Client: Which surface of the target does this minibinder cover?

Consultant: A helical face of a four helix bundle protein from Robertkochia sediminum, formed by stretches near both ends of its chain. All structures and binding outcomes here are computed, not measured.

Client: The target sequence is: MYHTDLEVWKRSMTLVEKVYALTKMMNAQERYDFGSQINRAVVSIPSNIAEGAGRRSNKEFLRYLDISSGSLSELETQLMILDRLGLQKLAPDIQEDIVTIRAMIHGLKRSIALRSKH

The starting binder is: SDDDSDDDDDDEILERLFKVASELIKEHPELVNKNNSDEKTKKIKEKAVKKAMDIVKEAPNEPLRERFKGDVIYLLSKIMTFKELKKILKKR

Predicted starting complex, target first:
């Protein structure tokens, strides 16, 4: 399975673009405190989907999808921190993207697990 | 089988959702990886979503129905735009 054929990978790449546009607007202190971590978390999402899709083992694919799901939760938390601190509102379209991508990762994991079940 | 019977109901619903998606792709292979928006394509997609969501509604509780909505989003991702997938997530 080639990762560029996965809709969840394509959507995750779009999320990277949206989040990067957000972090590029940060001042130097905000980038130091938050931006670098946010960028690492968002880039990790499609990166781990791609890594998992390149594996021949369904077990490894599931493991990398777990890592992507964790990075998605980390990103969401970091964006919520910005919102709660009054530094930047969490845009509804980014929030909807996160929720939708999470659903796609979970559905993919369940599909793989069901096919790997005894 | 008694020790796994609760999971068997979840697997049954998921298998039926798989069949909806696989039958749609087999019947309409032209929809795969396309962003077609014509009226015929829209009606085909709407019918598939309705069929899938009717199956989701058979789940016994709201947490499970939300999980199966996630499965529908994944299974239809080959034939649906991201905007269309977001709408599925918002359905009751």
């Amino acid at each position: 399975m080639y990762h560029t054929d996965l809709e969840v990978w394509k959507r995750s790449m779009t999320l990277v673009e949206k989040v990067y546009a957000l972090t590029k607007m940060m001042n130097a202190q905000e980038r130091y405190d938050f931006g670098s971590q946010i960028n690492r978390a968002v880039v990790s999402i499609p990166s781990n989907i791609a890594e998992g899709a390149g594996r021949r083992s369904n077990k490894e694919f599931l493991r990398y999808l777990d890592i992507s799901s964790g990075s998605l939760s980390e990103l969401e938390t970091q964006l919520m921190i910005l919102d709660r601190l009054g530094l930047q509102k969490l845009a509804p379209d980014i929030q909807e993207d996160i929720v939708t991508i999470r659903a796609m990762i979970h559905g993919l994991k369940r599909s793989i697990a069901l096919r790997s079940k005894h | 089988s008694d020790d796994d019977s609760d999971d068997d109901d979840d697997d049954e619903i998921l298998e039926r959702l798989f069949k909806v998606a696989s039958e749609l792709i087999k019947e309409h292979p032209e929809l795969v990886n396309k962003n077609n928006s014509d009226e015929k394509t829209k009606k085909i997609k709407e019918k598939a979503v309705k069929k899938a969501m009717d199956i989701v509604k058979e789940a016994p509780n709201e947490p499970l129905r939300e999980r199966f909505k996630g499965d529908v989003i994944y299974l239809l991702s080959k034939i649906m735009t991201f905007k269309e997938l977001k709408k599925i997530l918002k359905k009751r």

Each round is compared with the parent sequence, the best design so far. Say we put G70S into the binder's third helix. Is the prediction a gain, a loss, or no real change?

Consultant: The starting design has no reliable docked position, so G70 has no contacts to describe. The prediction is a gain, and G70S carries forward. The binder now docks with S70 against target A103. Serine may steady the helix relative to flexible glycine while staying small enough for a close fit.

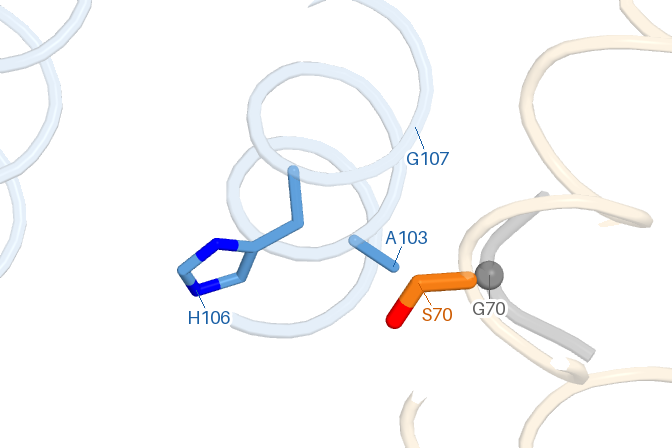
G70S near target A103, H106 and G107, with the old side chain gray, the new one orange and target residues blue. The close-ups each come from a single predicted structure, whose polar contacts are dashed; a bond that most other predictions lack is treated as absent in the text.

Client: In the same helix, D71 lies against target R110 and forms a salt bridge with it. True or false: D71N boosts predicted affinity.

Consultant: False; predicted affinity drops sharply, and D71 stays. The variant finds no dependable pose. Asparagine has nearly the same shape but no charge, which suggests that the charge pairing matters.

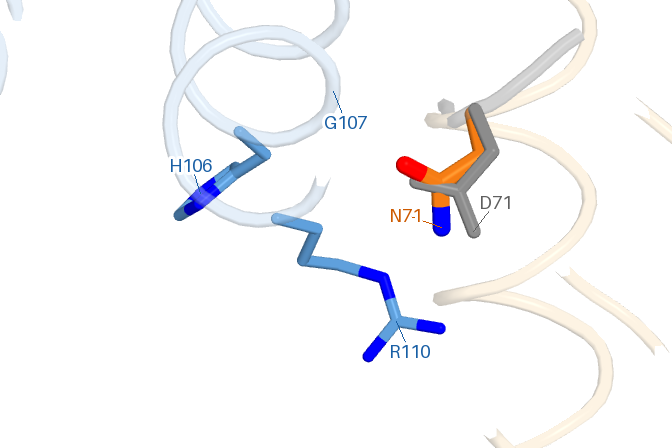
D71N overlaid on the parent's pose, beside target H106, G107 and R110.

Client: M80, in a binder loop, grazes target R11. Does M80Q retain, exceed, or fall short of the parent sequence's modelled binding?

Consultant: It falls far short in the model, with no clear placement on the target. So faint a contact hardly explains that, though a nonpolar side chain may help hold the loop's shape.

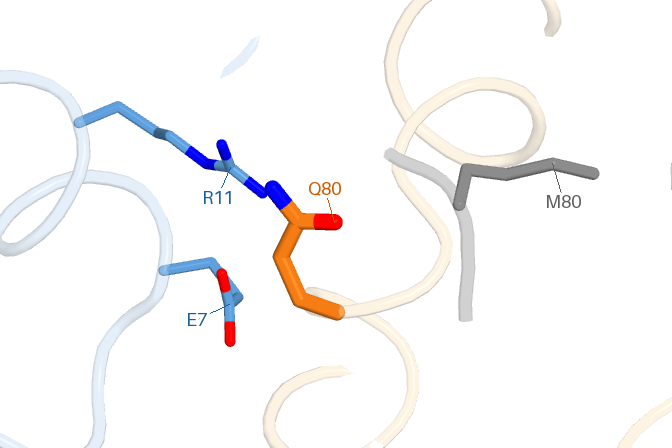
M80Q overlaid on the parent's pose, near target E7 and R11.

Client: F18, in the binder's first helix, makes no lasting contact with the target. Would you keep F18E or drop it?

Consultant: Keep it; predicted binding improves, and it joins the parent sequence. E18 brushes target S111, L114 and R115. An acid probably suits the neighborhood of that arginine better than an aromatic ring does, although the contacts are light.

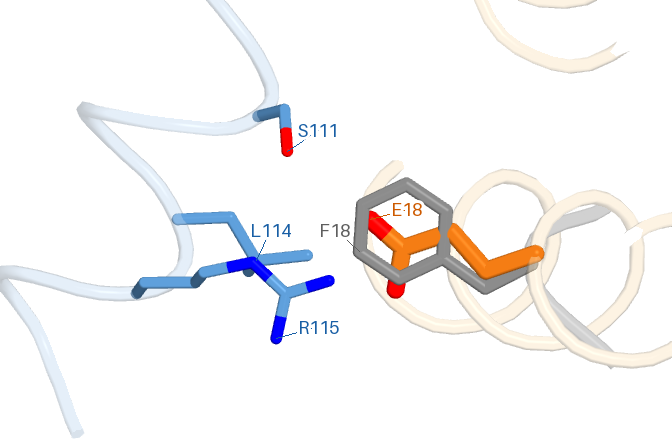
F18E with target S111, L114 and R115.

Client: Say we introduce L14G/R67K/F68T. In helix one, L14 rests on target L114. In helix three, R67 lies against target R110 despite their like charges, and F68 skims the same arginine. Gain, loss, or no real change?

Consultant: A large predicted loss, with no settled pose. Glycine removes a hydrophobic contact and may loosen the helix, but the three mutations cannot be judged separately.

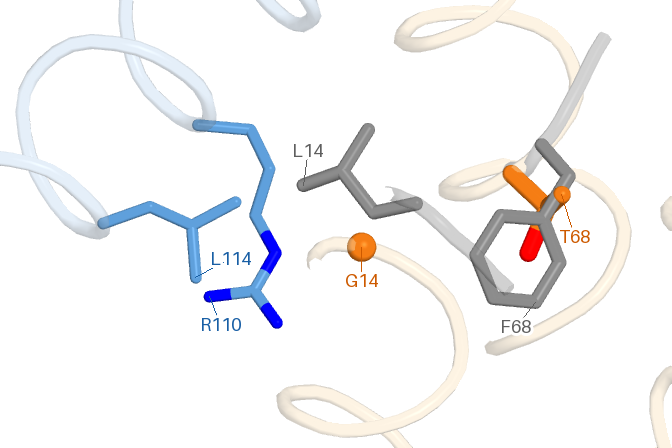
L14G and F68T with target R110 and L114.

Client: Binder Y74, in helix three, covers target G107, L108 and S111. In helix four, F82 meets target R11, D97, T100 and I101, while L89 meets target V99 and T100. True or false: Y74F/F82I/L89F raises computed affinity.

Consultant: False; computed affinity falls steeply, and the docking becomes uncertain. All three replacements are hydrophobic, so greasiness alone seems insufficient. The altered shapes or the missing tyrosine hydroxyl could be responsible.

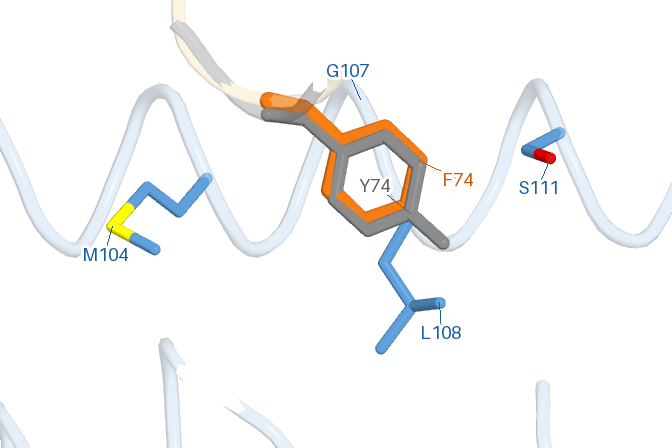
Y74F with target M104, G107, L108 and S111.

Client: R67L alone replaces the binder arginine pressed against target R110. Does it retain, exceed, or fall short of the parent sequence?

Consultant: Its predicted binding falls far short, and no convincing complex emerges. Removing a like charge is evidently not enough. Leucine may be a poor neighbor for the target's charged side chain.

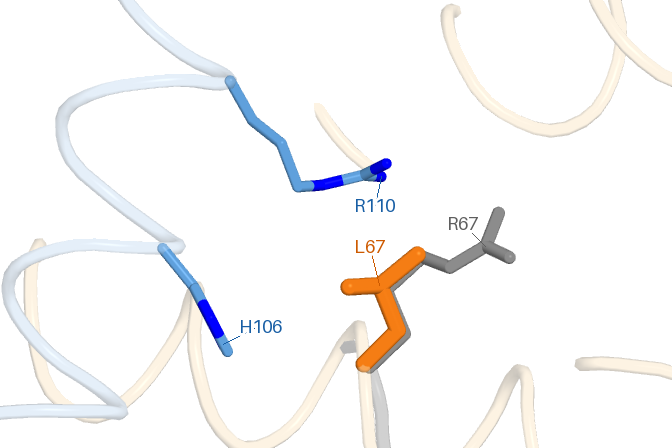
R67L beside target H106 and R110.

Client: Would you keep or drop K78P/F82M/K86R? K78, in helix three, lightly touches target D5 and E7, and F82 sits on target R11, D97, T100 and I101. K86, in helix four, contacts target E96, D97 and T100, with a salt bridge to D97 and the target's like-charged K18 nearby.

Consultant: Keep it; modelled binding improves, and all three carry forward. P78 rests on target E7, M82 retains target R11, D97 and T100, and R86 forms salt bridges with target E96 and D97. Binder S77 also gains a backbone hydrogen bond to target R11, and binder L85 reaches target T100. This region may seat better as a whole, but no single mutation earns the credit.

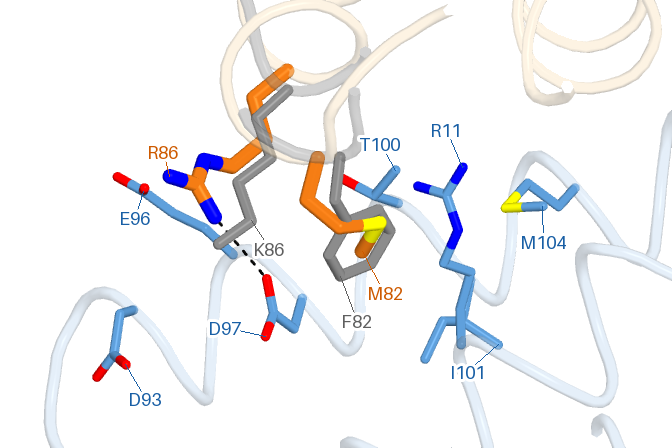
K86R and F82M with target R11, E96, D97, T100 and their neighbors.

Client: Say we make D11I/S77K/M82R. D11, in helix one, contacts target L114 and forms a salt bridge with target K117. S77, in helix three, touches target E7 and M104 besides making that backbone bond, and M82 sits as just described. Gain, loss, or neither?

Consultant: A heavy predicted loss, leaving no trustworthy pose. The mutations remove a salt-bridging acid and put positive charges near target R11, and either change could hurt.

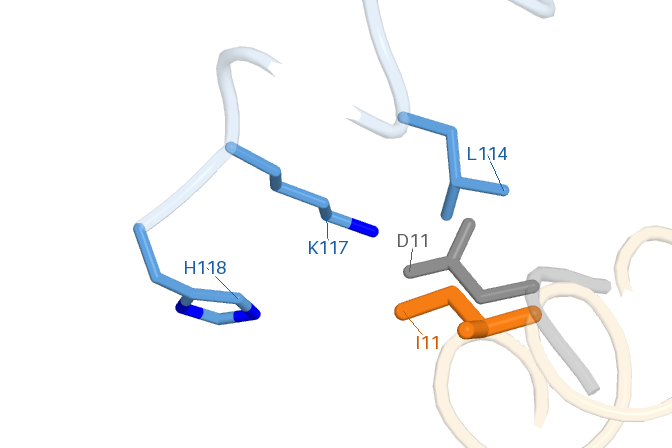
D11I overlaid on the parent's pose, near target L114, K117 and H118.

Client: Binder D8, in helix one, has no steady partner, D11 has those same contacts, and I73, in helix three, leans on target A103. True or false: D8E/D11N/I73L increases expected affinity.

Consultant: False; expected affinity goes down, though the binder still docks. E8 remains unengaged, N11 loses the salt bridge and only grazes target L114, and L73 skims target T100, A103 and M104. Binder L89 gains target A103, while binder L14 loses target R110. The missing charge pair and looser packing are both plausible causes.

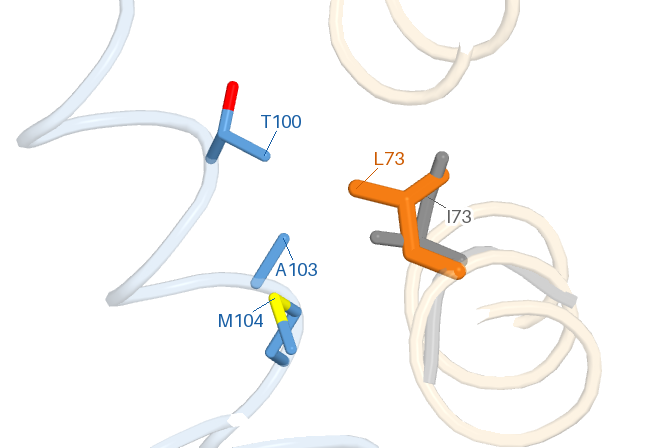
I73L with target T100, A103 and M104.

Client: Binder E15, in helix one, lies on target L114, Y74 on target G107 and L108, and L89 on target V99 and T100. Does E15F/Y74T/L89M match, beat, or trail the parent sequence?

Consultant: It trails far behind in predicted binding, without a well-defined pose. Target G107 has no side chain, leaving room for a ring to lie flat, and threonine may be too short to cover that patch. The other mutations could also contribute.

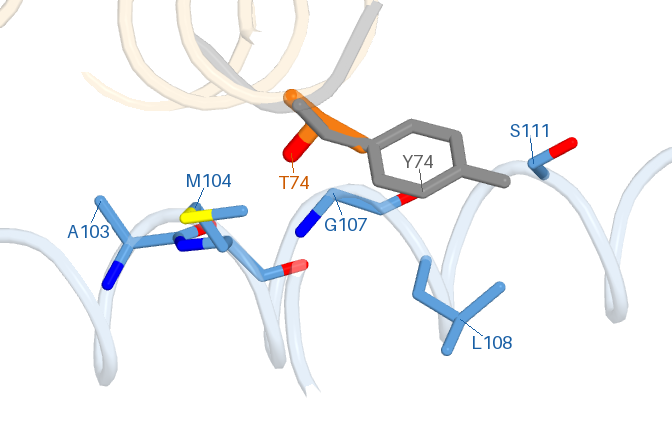
Y74T overlaid on the parent's pose, with target A103, M104, G107, L108 and S111.

Client: In the current parent sequence, R67 only brushes target R110. Would you keep R67D or drop it?

Consultant: Drop it in this round; predicted binding suffers badly, and the binder has no reliable placement. An acid beside an arginine looks attractive chemically, so the contacts do not explain this result.

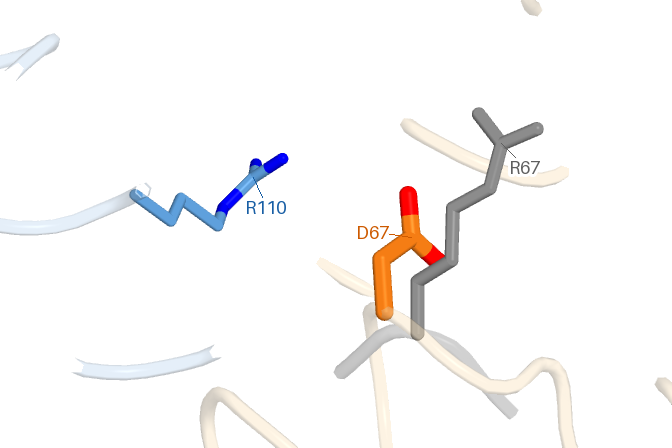
R67D beside target R110.

Client: Say we try E15Q/Y74R/L85F. E15 touches target L114, Y74 covers target G107 and L108, and L85, in helix four, meets target T100. Gain, loss, or no real change?

Consultant: A large computed loss, with the docking unresolved. Arginine may be a poor substitute for a ring on that nonpolar patch, or phenylalanine may crowd helix four. This round cannot separate the effects.

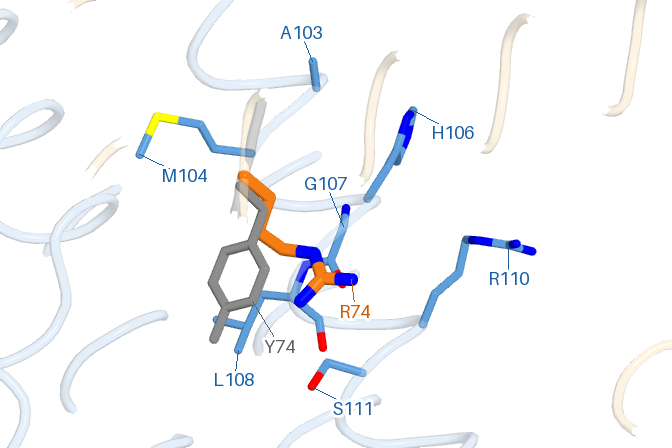
Y74R overlaid on the parent's pose, with target residues including M104, G107, L108 and S111.

Client: The binder's loop residue M80 now makes a backbone hydrogen bond to target R11. True or false: M80L boosts predicted affinity.

Consultant: False; predicted affinity stays about level, so the parent sequence keeps M80. L80 makes the same bond, which needs no particular side chain. Given the earlier glutamine result, nonpolar character may be what this loop needs.

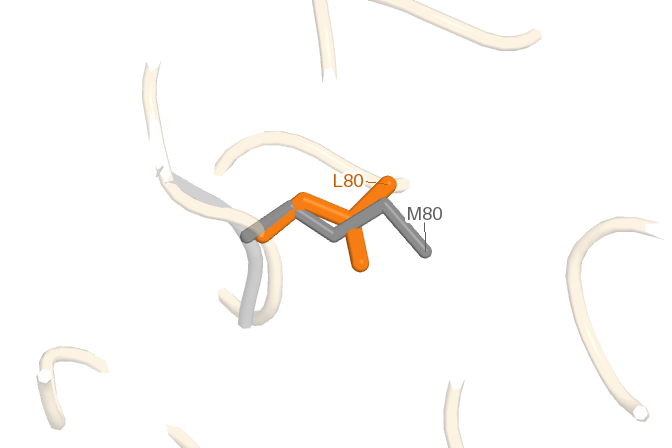
M80L, with no target residue close enough to be drawn.

Client: E15R/F68Y/M82L alters E15 on target L114, F68 at the edge of target R110, and M82 on target R11, D97 and T100. Does it retain, exceed, or fall short of the parent sequence?

Consultant: Its modelled binding falls far short, and no firm pose appears. Branched leucine may fit less well than flexible methionine, or the new arginine may be repelled by the target's basic patch. Neither is tested alone.

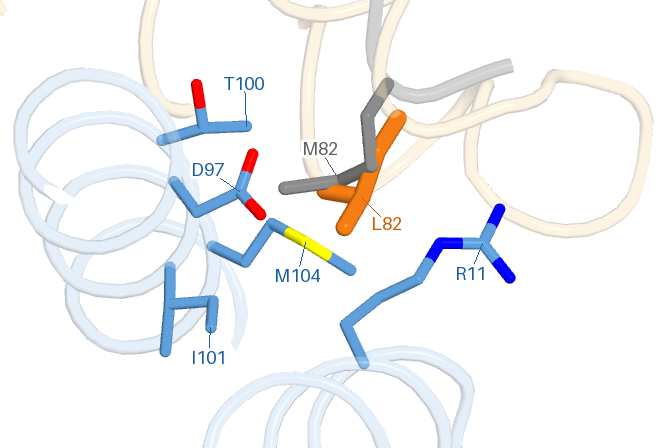
M82L with target R11, D97, T100, I101 and M104.

Client: Would you keep or drop R65K/F68N/R86K? R65, in helix three, has no consistent target contact, F68 grazes target R110, and R86 pairs with target E96 and D97.

Consultant: Keep it; computed binding improves, making this the parent sequence. K65 remains unengaged, and N68 still only grazes target R110. K86 forms salt bridges with target D93 and D97 and rests against target E96, although target K18 is close. The contacts give no clear cause, but replacing a little-used aromatic ring with a polar group might help.

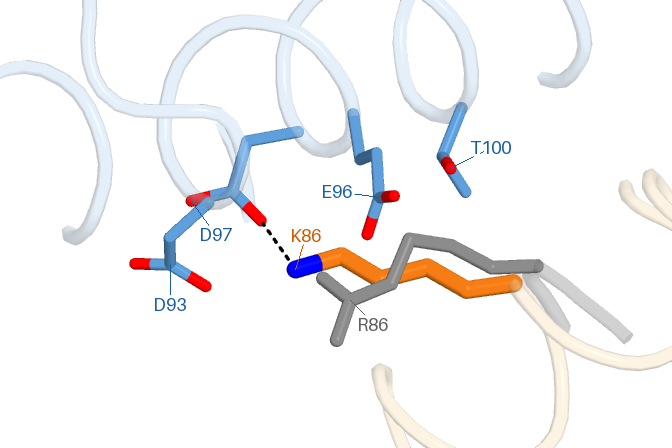
R86K with target D93, E96, D97 and T100.

Client: Say we build in P63K/R67D/M80L. P63, in helix three, has no stable target contact, R67 lies against the like-charged target R110, and M80 has its backbone bond to target R11. Gain, loss, or no real change?

Consultant: A predicted gain, and all three carry forward. D67 forms a salt bridge with target R110 and a hydrogen bond with target H106. K63 has no steady partner, and L80 keeps the backbone bond. Binder S70 gains target H106, while Y74 loses target M104.

Alone in an earlier parent sequence, R67D fares very poorly and M80L is neutral, so context matters. Perhaps replacing the proline, or the previous round's nearby mutations, lets helix three position the aspartate favorably.

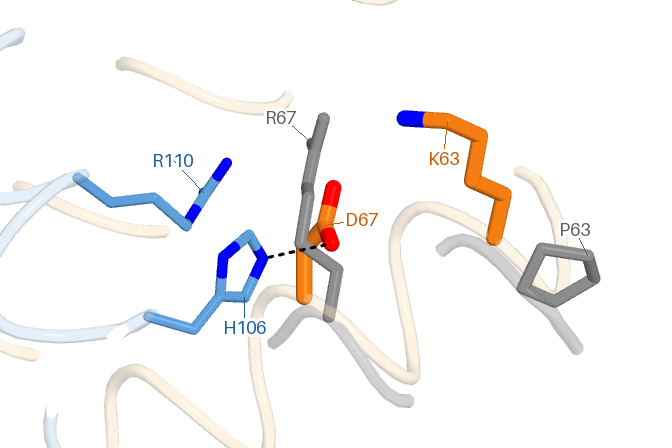
R67D and P63K with target H106 and R110.

Client: Binder S70 now touches target A103 and H106, and M82 meets target R11, D97, T100 and I101. K86 rests on target E96 and pairs with target D97. True or false: S70A/M82P/K86E raises modelled affinity.

Consultant: False; modelled affinity drops sharply, though a pose survives. A70 keeps only target H106, P82 keeps only target R11, and E86 loses the salt bridge and sits against the like-charged target E96. Binder K90 loses its own bridge to that glutamate, P78 leaves target E7, and L89 trades target T100 for A103. Charge repulsion and a proline in helix four probably disturb this region, though alanine may contribute.

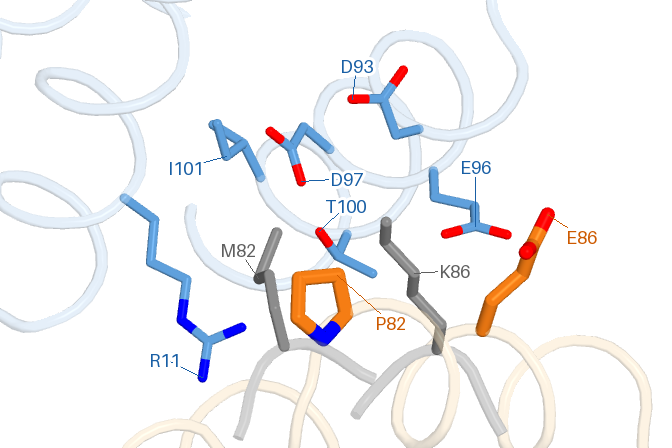
K86E and M82P with target R11, D93, E96, D97, T100 and I101.

Client: S70T/I73Y/L89I changes S70 on target A103 and H106, I73 on target A103 and M104, and L89 on target V99 and T100. Does it match, exceed, or fall short of the parent sequence?

Consultant: Predicted binding falls far short, with no dependable docking. Extra bulk at binder positions 70 and 73 may push closely packed helices apart, but none of the mutations is isolated.

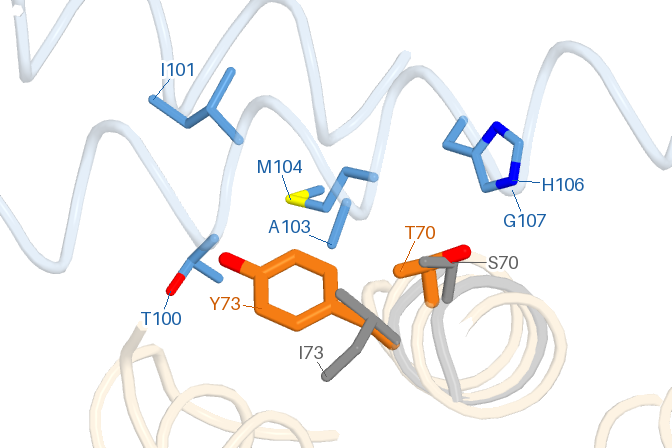
I73Y and S70T overlaid on the parent's pose, with target residues including A103, M104 and H106.

Client: Which design is best overall?

Consultant: The parent sequence that emerges from the P63K/R67D/M80L round: SDDDSDDDDDDEILERLEKVASELIKEHPELVNKNNSDEKTKKIKEKAVKKAMDIVKEAPNEKLKEDNKSDVIYLLSPILTMKELKKILKKR

It carries F18E/P63K/R65K/R67D/F68N/G70S/K78P/M80L/F82M, with position 86 back at its original lysine. Its predicted binding is far better than the starting design's, and its interface is modelled with confidence.

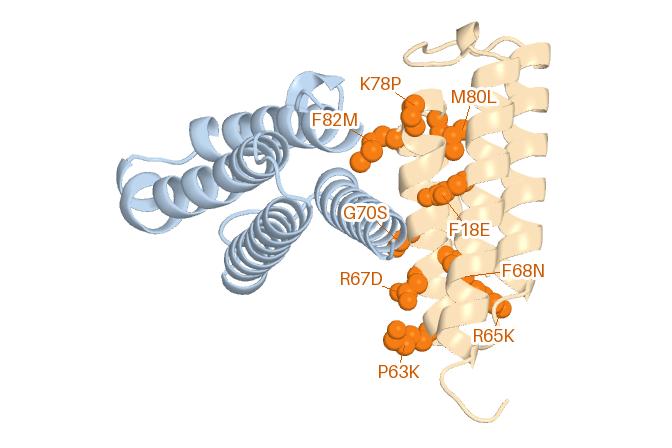
The final complex, with the target pale blue, the binder pale orange and side chains that differ from the start as orange spheres.

Client: So what does this target want from a binder?

Consultant: The predictions favor a closely packed center flanked by complementary charges. At one end, binder acids face the target's basic patch: D10, D67 and D71 pair with target R110, D11 with target K117, and E18 with target R115. Single mutations support D71 and E18 most directly, whereas D67 depends on its surroundings. At the other end, binder K86 and K90 pair with target D97 and E96, respectively.

In the center, the favored binder has a small serine at 70 against target A103 and H106, isoleucine at 73 on target A103 and M104, and tyrosine at 74 over target G107, L108 and S111. Binder M82 and L89 supply nonpolar packing around target T100. Binder S77 and L80 make backbone hydrogen bonds to target R11, and methionine serves about as well as leucine at 80.

The predictions argue against neutralizing binder D71, or placing glutamine at 80 or leucine at 67. More tentatively, since these mutations come in groups, they disfavor removing the acid at binder position 11, enlarging 70 or 73, replacing Y74, putting positive charge at 77 or 82, and introducing proline at 82 or an acid at 86.